# Substitutions in a minibinder against the Pseudomonas needle subunit SctF

Target sequence, from Pseudomonas SctF, the type III secretion needle filament subunit: MADIGIPIEFPDDFLGRQADAFEKGAEKLKEALDEALEKLKDDASDPALLAAYQTAFSSYTVFRNAQTNTIKGFKDIDMAIIQAAR

Starting minibinder, 73 residues: MSVEERIEKILRIGELAVKLAEEISAHFMKKAGGNEEVKRLLREQLESIKRSVEEEVERLVEKEIRAAEEANQ

Predicted complex (target, then binder):
């Protein structure tokens, strides 16, 4: 039993699978952010390109914050469930 | 990309984040069984996530509307 940092069922845990879904969404947003930045570098004075970059950056940040709060919050509750069952 | 398209993207991203959180919450609701204290923690956690996402999305949408008003001068 020793150190329960990662239980055996963690690779098949629903939470782990949902964390992967969050990460895939974040990767798509990061790709969109990188593309918006590259376009802005080609024409840094275009207000439309600046707006698109700012929207992509803010969208990525909101999604990453949601990802962190969701995964950490429910992982903590899962650990409380495990402790109560002992 | 138009203001409307940027707003739609912001709304969709918020919807995706909430949907994933709701699916996780539903999963743990089943796992909690009859444990009412755990169920309360799950409801509070989900509501906190939803509030945080909705507040951020609202701020971003408001920012887009203001930017559109300036561009329309």
């Amino acid at each position: 039993m020793a150190d329960i940092g990662i239980p055996i069922e963690f690779p098949d845990d629903f939470l782990g699978r949902q964390a992967d879904a969050f990460e895939k969404g974040a990767e798509k947003l990061k790709e969109a952010l990188d593309e918006a930045l590259e376009k802005l570098k080609d024409d840094a004075s275009d207000p439309a390109l600046l707006a698109a970059y700012q929207t992509a950056f803010s969208s990525y940040t909101v999604f990453r914050n949601a990802q962190t709060n969701t995964i950490k919050g429910f992982k903590d509750i899962d650990m409380a469930i495990i402790q109560a069952a002992r | 990309m138009s203001v409307e398209e940027r707003i739609e993207k912001i709304l969709r991203i918020g919807e995706l984040a909430v949907k994933l959180a709701e699916e996780i919450s539903a999963h743990f609701m089943k796992k909690a069984g009859g444990n009412e204290e755990v169920k309360r923690l799950l409801r509070e956690q989900l509501e906190s996530i939803k509030r945080s996402v909705e507040e951020e999305v609202e701020r971003l949408v408001e920012k887009e509307i203001r930017a559109a008003e300036e561009a329309n001068q």

The site was a long, mostly helical face of SctF. Binder helices 1 and 2 lay along it, from target A51, T55 and S58 at one end, past V62, F63 and T70, to a largely hydrophobic patch of L15, F74, I77 and I81 beside the acidic D78.

All structures and outcomes here are computational predictions, and none has been checked by experiment. Each round made one or two substitutions in the parent sequence, meaning the best design so far, and the variant was ranked against it.

## The patch around target D78 and the middle of helix 2

Round 1 combined K31->Q and E56->K. Binder K31, in helix 1, had formed a salt bridge with target D78, while E56, in helix 2, had rested against target V62. The variant ranked far worse, and it could not be placed on the target with confidence. Losing the salt bridge may have mattered, but its effect could not be separated from the charge reversal at position 56.

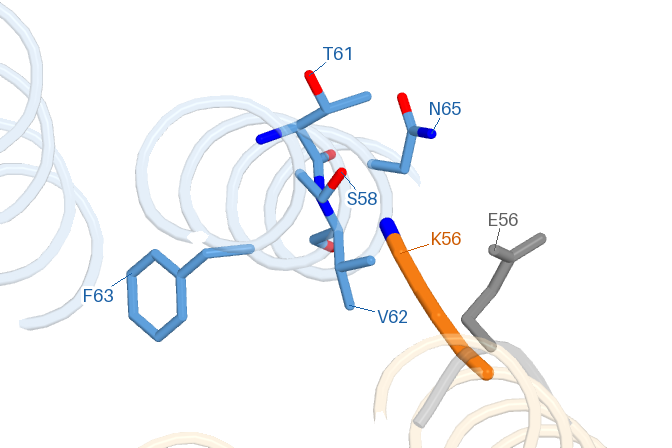
E56->K laid onto the parent's pose near target S58, T61, V62, F63 and N65, with the old side chain gray, the new one orange and target residues blue. Here and below, any dashes link polar atoms that lie close in one sampled model; the text follows the consensus of the predictions, so the two can differ.

Round 2 made F28->L in helix 1, where the phenylalanine had touched target L15, F74 and D78. This design ranked better and became the parent sequence. Leucine kept those partners and added target I81, which binder K31 now reached as well, although binder I13 lost target F63. A branched aliphatic side chain probably fitted this patch more easily than a rigid ring.

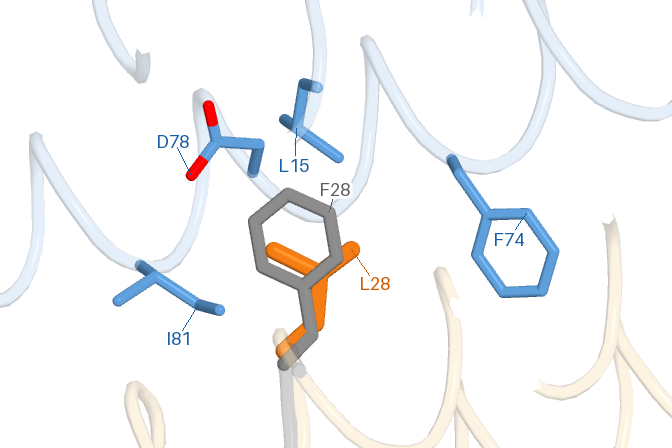
F28->L with target L15, F74, D78 and I81.

In round 3, E56->L replaced the glutamate beside target V62 with a hydrophobic residue. The ranking hardly moved, so E56 stayed. Leucine spread across target T61, V62 and N65, and contacts shifted elsewhere, with binder I13 regaining target F63 and L28 losing target L15. This partly polar surface apparently offered little reward for extra hydrophobic contact.

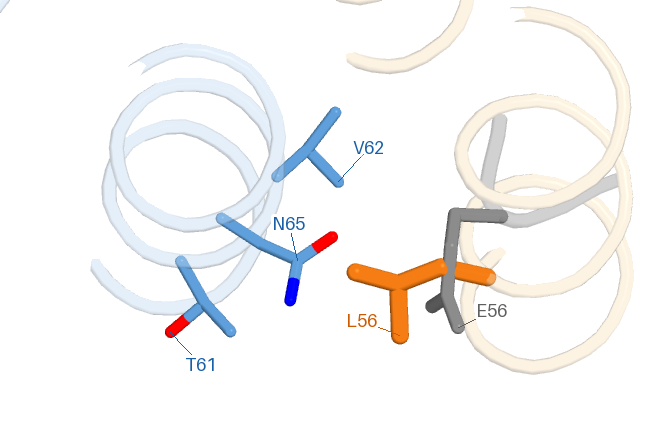
E56->L with target T61, V62 and N65.

## Helix 1 against target F22 and F74

Round 4 tried S25->V at a binder serine that lay against target F74. The result ranked far worse. Valine met the same ring, so the contacts did not explain the drop. One possibility is that a beta-branched side chain was awkward in this tight helical position.

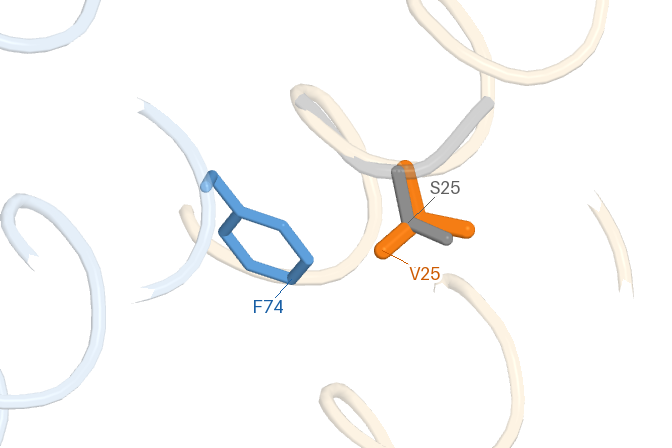
S25->V beside target F74.

Round 5 paired L20->K with S25->A. Binder L20 had covered target A21 and F22, and S25 had touched target F74. Together the substitutions ranked far below the parent sequence. Lysine kept F22 and hydrogen-bonded to target Q18, while binder E23 lost its own bond to Q18; alanine still met F74. A charge beside an aromatic surface may have been costly. Alternatively, the serine hydroxyl, missing in both this round and the previous one, may have had a role.

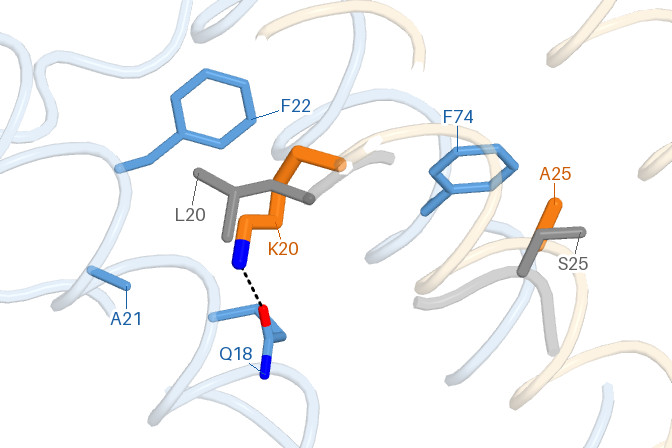
L20->K and S25->A with target Q18, A21, F22 and F74.

Round 6 introduced L28->A and L41->I. Binder L28 had sat among target L15, F74, D78 and I81, whereas L41, in helix 2, had only grazed target I77. This pair ranked far worse, and no reliable arrangement of the complex emerged. Shortening the well-surrounded L28 probably left a gap, though a contribution from the isoleucine could not be excluded.

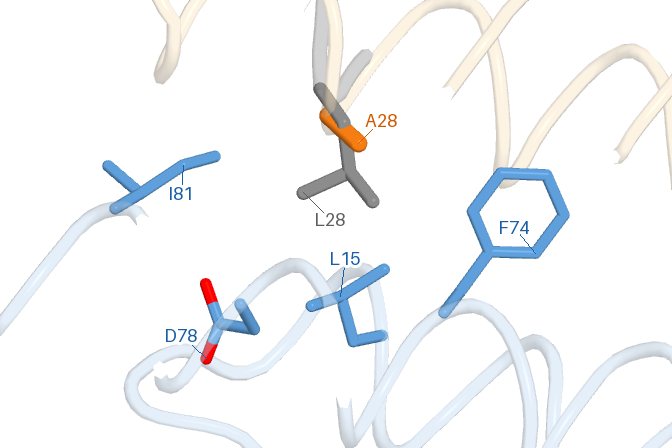
L28->A with target L15, F74, D78 and I81.

## Along both helices, from target T55 to I81

Round 7 brought together L20->G in helix 1 and L60->F in helix 2. The first leucine had contacted target A21 and F22, and the second target S58. The variant ranked better, and both substitutions joined L28 in the parent sequence.

F60 reached target T55 as well as S58, while G20 kept only a faint contact with F22. Elsewhere, binder I10 moved from target T55 to S58, I13 replaced L16 against target F63, binder A21 met target T70, and L28 lost target L15. Adding bulk at one position and removing it at another may have let the helices settle differently, but neither substitution was tested alone.

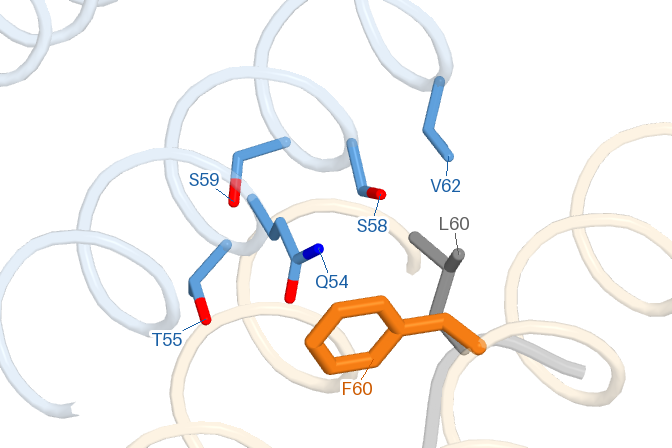
L60->F with target Q54, T55, S58, S59 and V62.

In round 8, L28->N put a polar amide where leucine had contacted target F74, D78 and I81. It ranked far worse, leaving the binder's placement uncertain. Asparagine is close to leucine in shape, so this single substitution suggested that position 28 needed hydrophobic character. Asparagine's weaker preference for helices may have added to the cost.

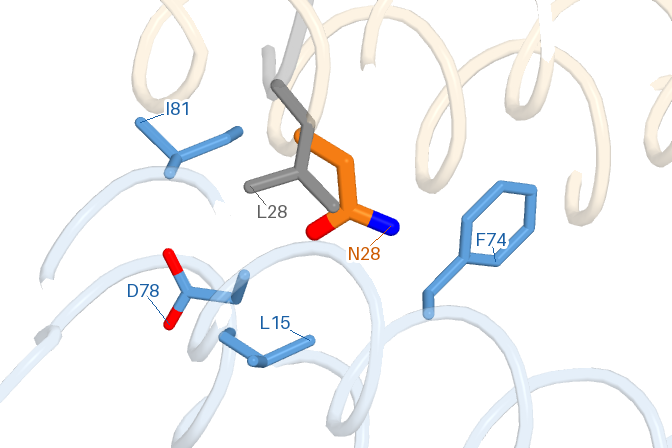
L28->N laid onto the parent's pose, with target L15, F74, D78 and I81.

Round 9 tested G20->P with E56->W. The glycine had brushed target F22, and in this parent the glutamate both touched target V62 and hydrogen-bonded to N65. The combination ranked worse. Proline lay against F22, and tryptophan contacted target T61 and N65 while keeping a hydrogen bond to the latter. Binder F60 exchanged target T55 for T61, and I13 and V57 gained target V62. Proline lacks the backbone hydrogen that a helix uses for bonding, so strain in helix 1 may have outweighed the added contacts, although tryptophan could also have been responsible.

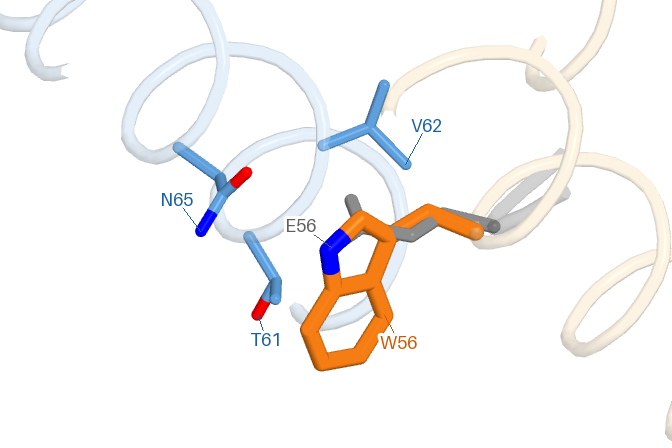
E56->W with target T61, V62 and N65.

Round 10 made E23->R and L42->P. Binder E23 had been in marginal contact with target F14 and Q18, while L42 had nestled against target F74 and I77. The design ranked far worse and yielded no dependable pose. Proline was the likelier cause, since it would both disturb helix 2 and remove a hydrophobic contact, but the arginine's effect remained unknown.

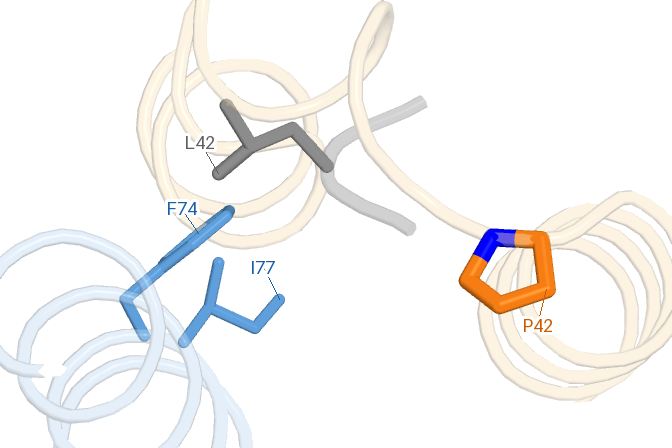
L42->P laid onto the parent's pose, with target F74 and I77.

Round 11 used I49->A to shorten a helix 2 side chain that had spanned target N69, T70 and F74. A far worse ranking followed. Alanine only just reached T70, and binder L28 lost target I81. A new hydrogen bond from binder S52 to target N69 and a contact from V53 to target A66 did not compensate. The isoleucine's bulk seemed necessary to fill the space beside F74.

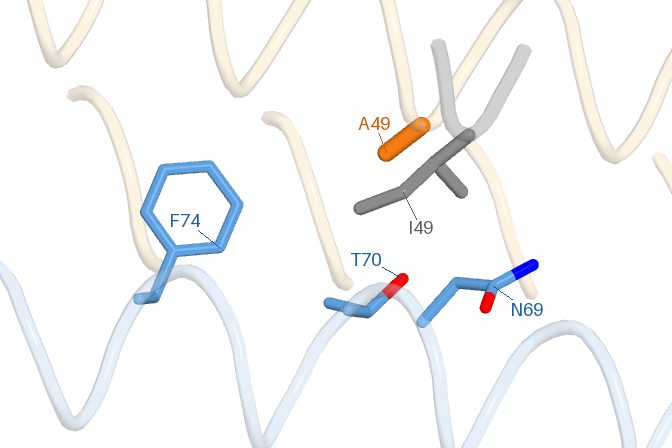
I49->A with target N69, T70 and F74.

## The end of the site near target T55

Round 12 combined R6->K and F60->I. Binder R6 had lain along target A51 and T55, and F60 against T55 and S58. Although charge and hydrophobic character were preserved, the variant ranked worse. Lysine merely skimmed the arginine's partners, and isoleucine retained only S58. Both substitutions thinned the coverage of T55, which plausibly explained the decline without showing which mattered more.

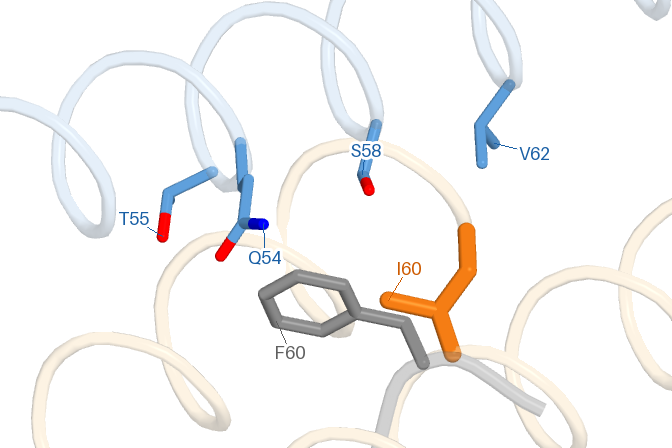
F60->I with target Q54, T55, S58 and V62.

In round 13, E64->N altered a helix 2 residue at the fringe of target T55. It ranked level with the parent sequence and was not carried forward. Asparagine made no persistent contact with the target, suggesting that the glutamate's light touch had contributed little.

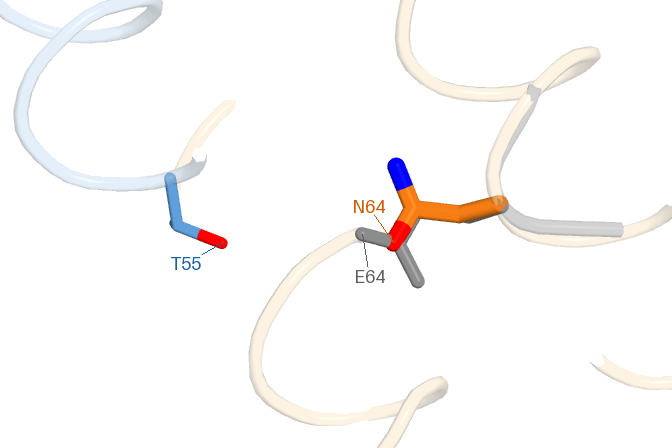
E64->N near target T55.

## Around target I81 and T70

Round 14 joined A32->W to I49->S. Binder A32, near the end of helix 1, had scarcely reached target I81, and I49 had contacted target N69, T70 and F74. The pair ranked far worse.

Tryptophan hydrogen-bonded to target D78 and covered I81 and I82, while serine hydrogen-bonded to N69 and T70 but no longer reached F74. Binder L28 lost target D78 and I81, and binder A21 lost target T70. The new hydrogen bonds were apparently a poor exchange for hydrophobic packing, and the tryptophan may also have crowded L28 away from its partners.

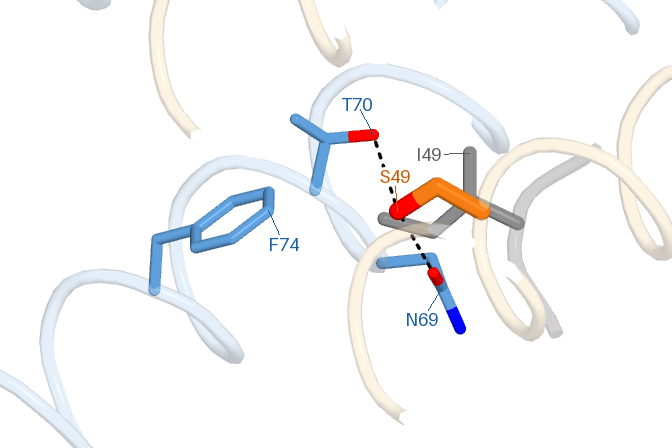
I49->S with target N69, T70 and F74.

Round 15 changed the alanine at the edge of target I81 on its own, with A32->V. This too ranked far worse. Valine made fuller contact with I81, but binder L41 lost target I77 and the distant F60 lost target T55. Even modest extra bulk here may have shifted the whole binder, trading a local contact for losses elsewhere.

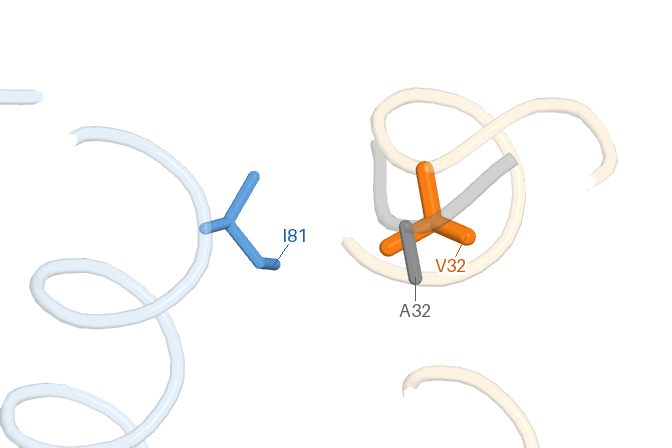
A32->V beside target I81.

Round 16 made A32->P at the same lightly contacting position next to target I81. The variant ranked far below its parent, with no trustworthy model of the complex. Both proline and valine suit helices less well than alanine does, so this position may have depended on a small residue that supported the end of helix 1.

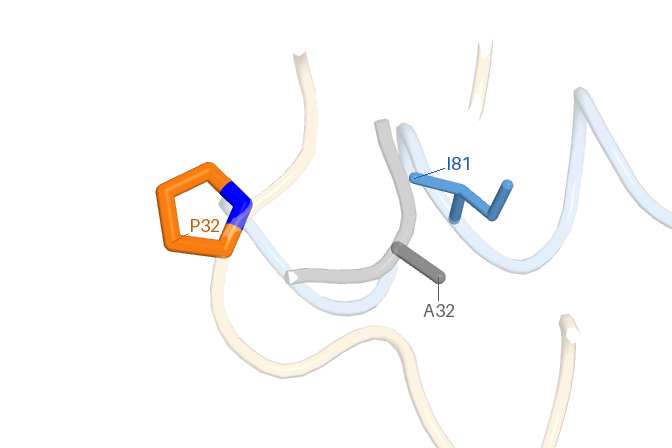
A32->P laid onto the parent's pose, beside target I81.

## The rims near target L29 and I81

Round 17 applied K9->F to a helix 1 lysine that had made glancing contact with target T55 and S59. The ranking was essentially unchanged, and K9 was retained. Phenylalanine settled against target L29 and S59. The ring may have stayed too exposed at this rim for its contacts to give a net benefit.

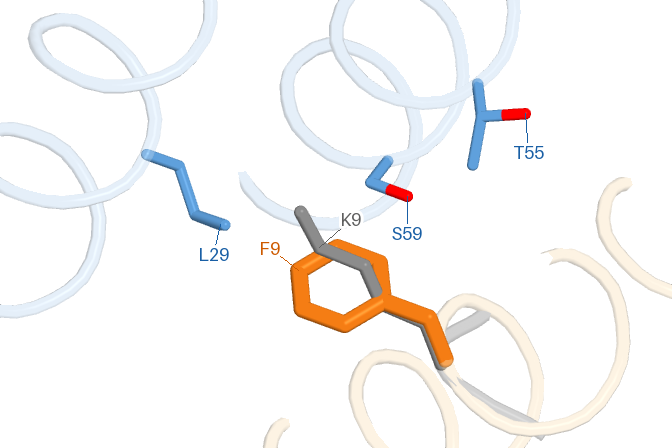
K9->F with target L29, T55 and S59.

In round 18, V38->D placed a charge near the start of helix 2, where valine had leaned on target I81. The design ranked about the same, so the parent sequence stood. Aspartate still touched I81, which gained contact with binder A32 and lost it with L28. The carboxylate could probably remain in water, and acidic residues are generally comfortable near the beginning of a helix.

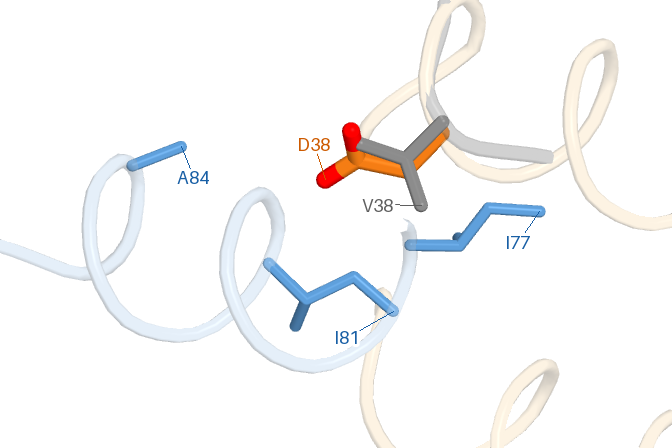
V38->D with target I77, I81 and A84.

## The whole interface

The best design was the one from round 7, carrying F28->L, L20->G and L60->F. It ranked far better than the starting minibinder, and its interface was predicted with confidence.

Final sequence: MSVEERIEKILRIGELAVKGAEEISAHLMKKAGGNEEVKRLLREQLESIKRSVEEEVERFVEKEIRAAEEANQ

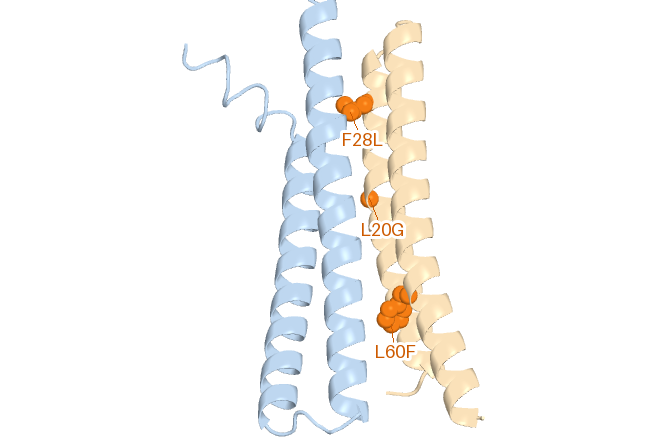
The final complex, with the target pale blue, the binder pale orange and the side chains that differ from the start as orange spheres.

The predictions favored a binder with closely fitted aliphatic side chains around target F74. Leucine ranked above both phenylalanine and asparagine at binder position 28, and position 49 did best with isoleucine's bulk against target N69, T70 and F74. Binder I24, L42 and Q45 completed that modelled patch, and K31 formed salt bridges with target D12 and D78, although none of these was changed alone.

Toward the other end, the favored arrangement had binder R6 and an aromatic F60 covering target T55, together with glycine at position 20 opposite target F22. Binder positions 9, 38, 56 and 64 each tolerated a substitution without any clear gain.

The predictions argued against small or polar residues at binder positions 28 and 49, against replacing the compact S25 and A32, and against proline in either helix. Added contacts alone were a poor guide: the favored designs filled the hydrophobic patch while leaving its small neighboring binder residues in place.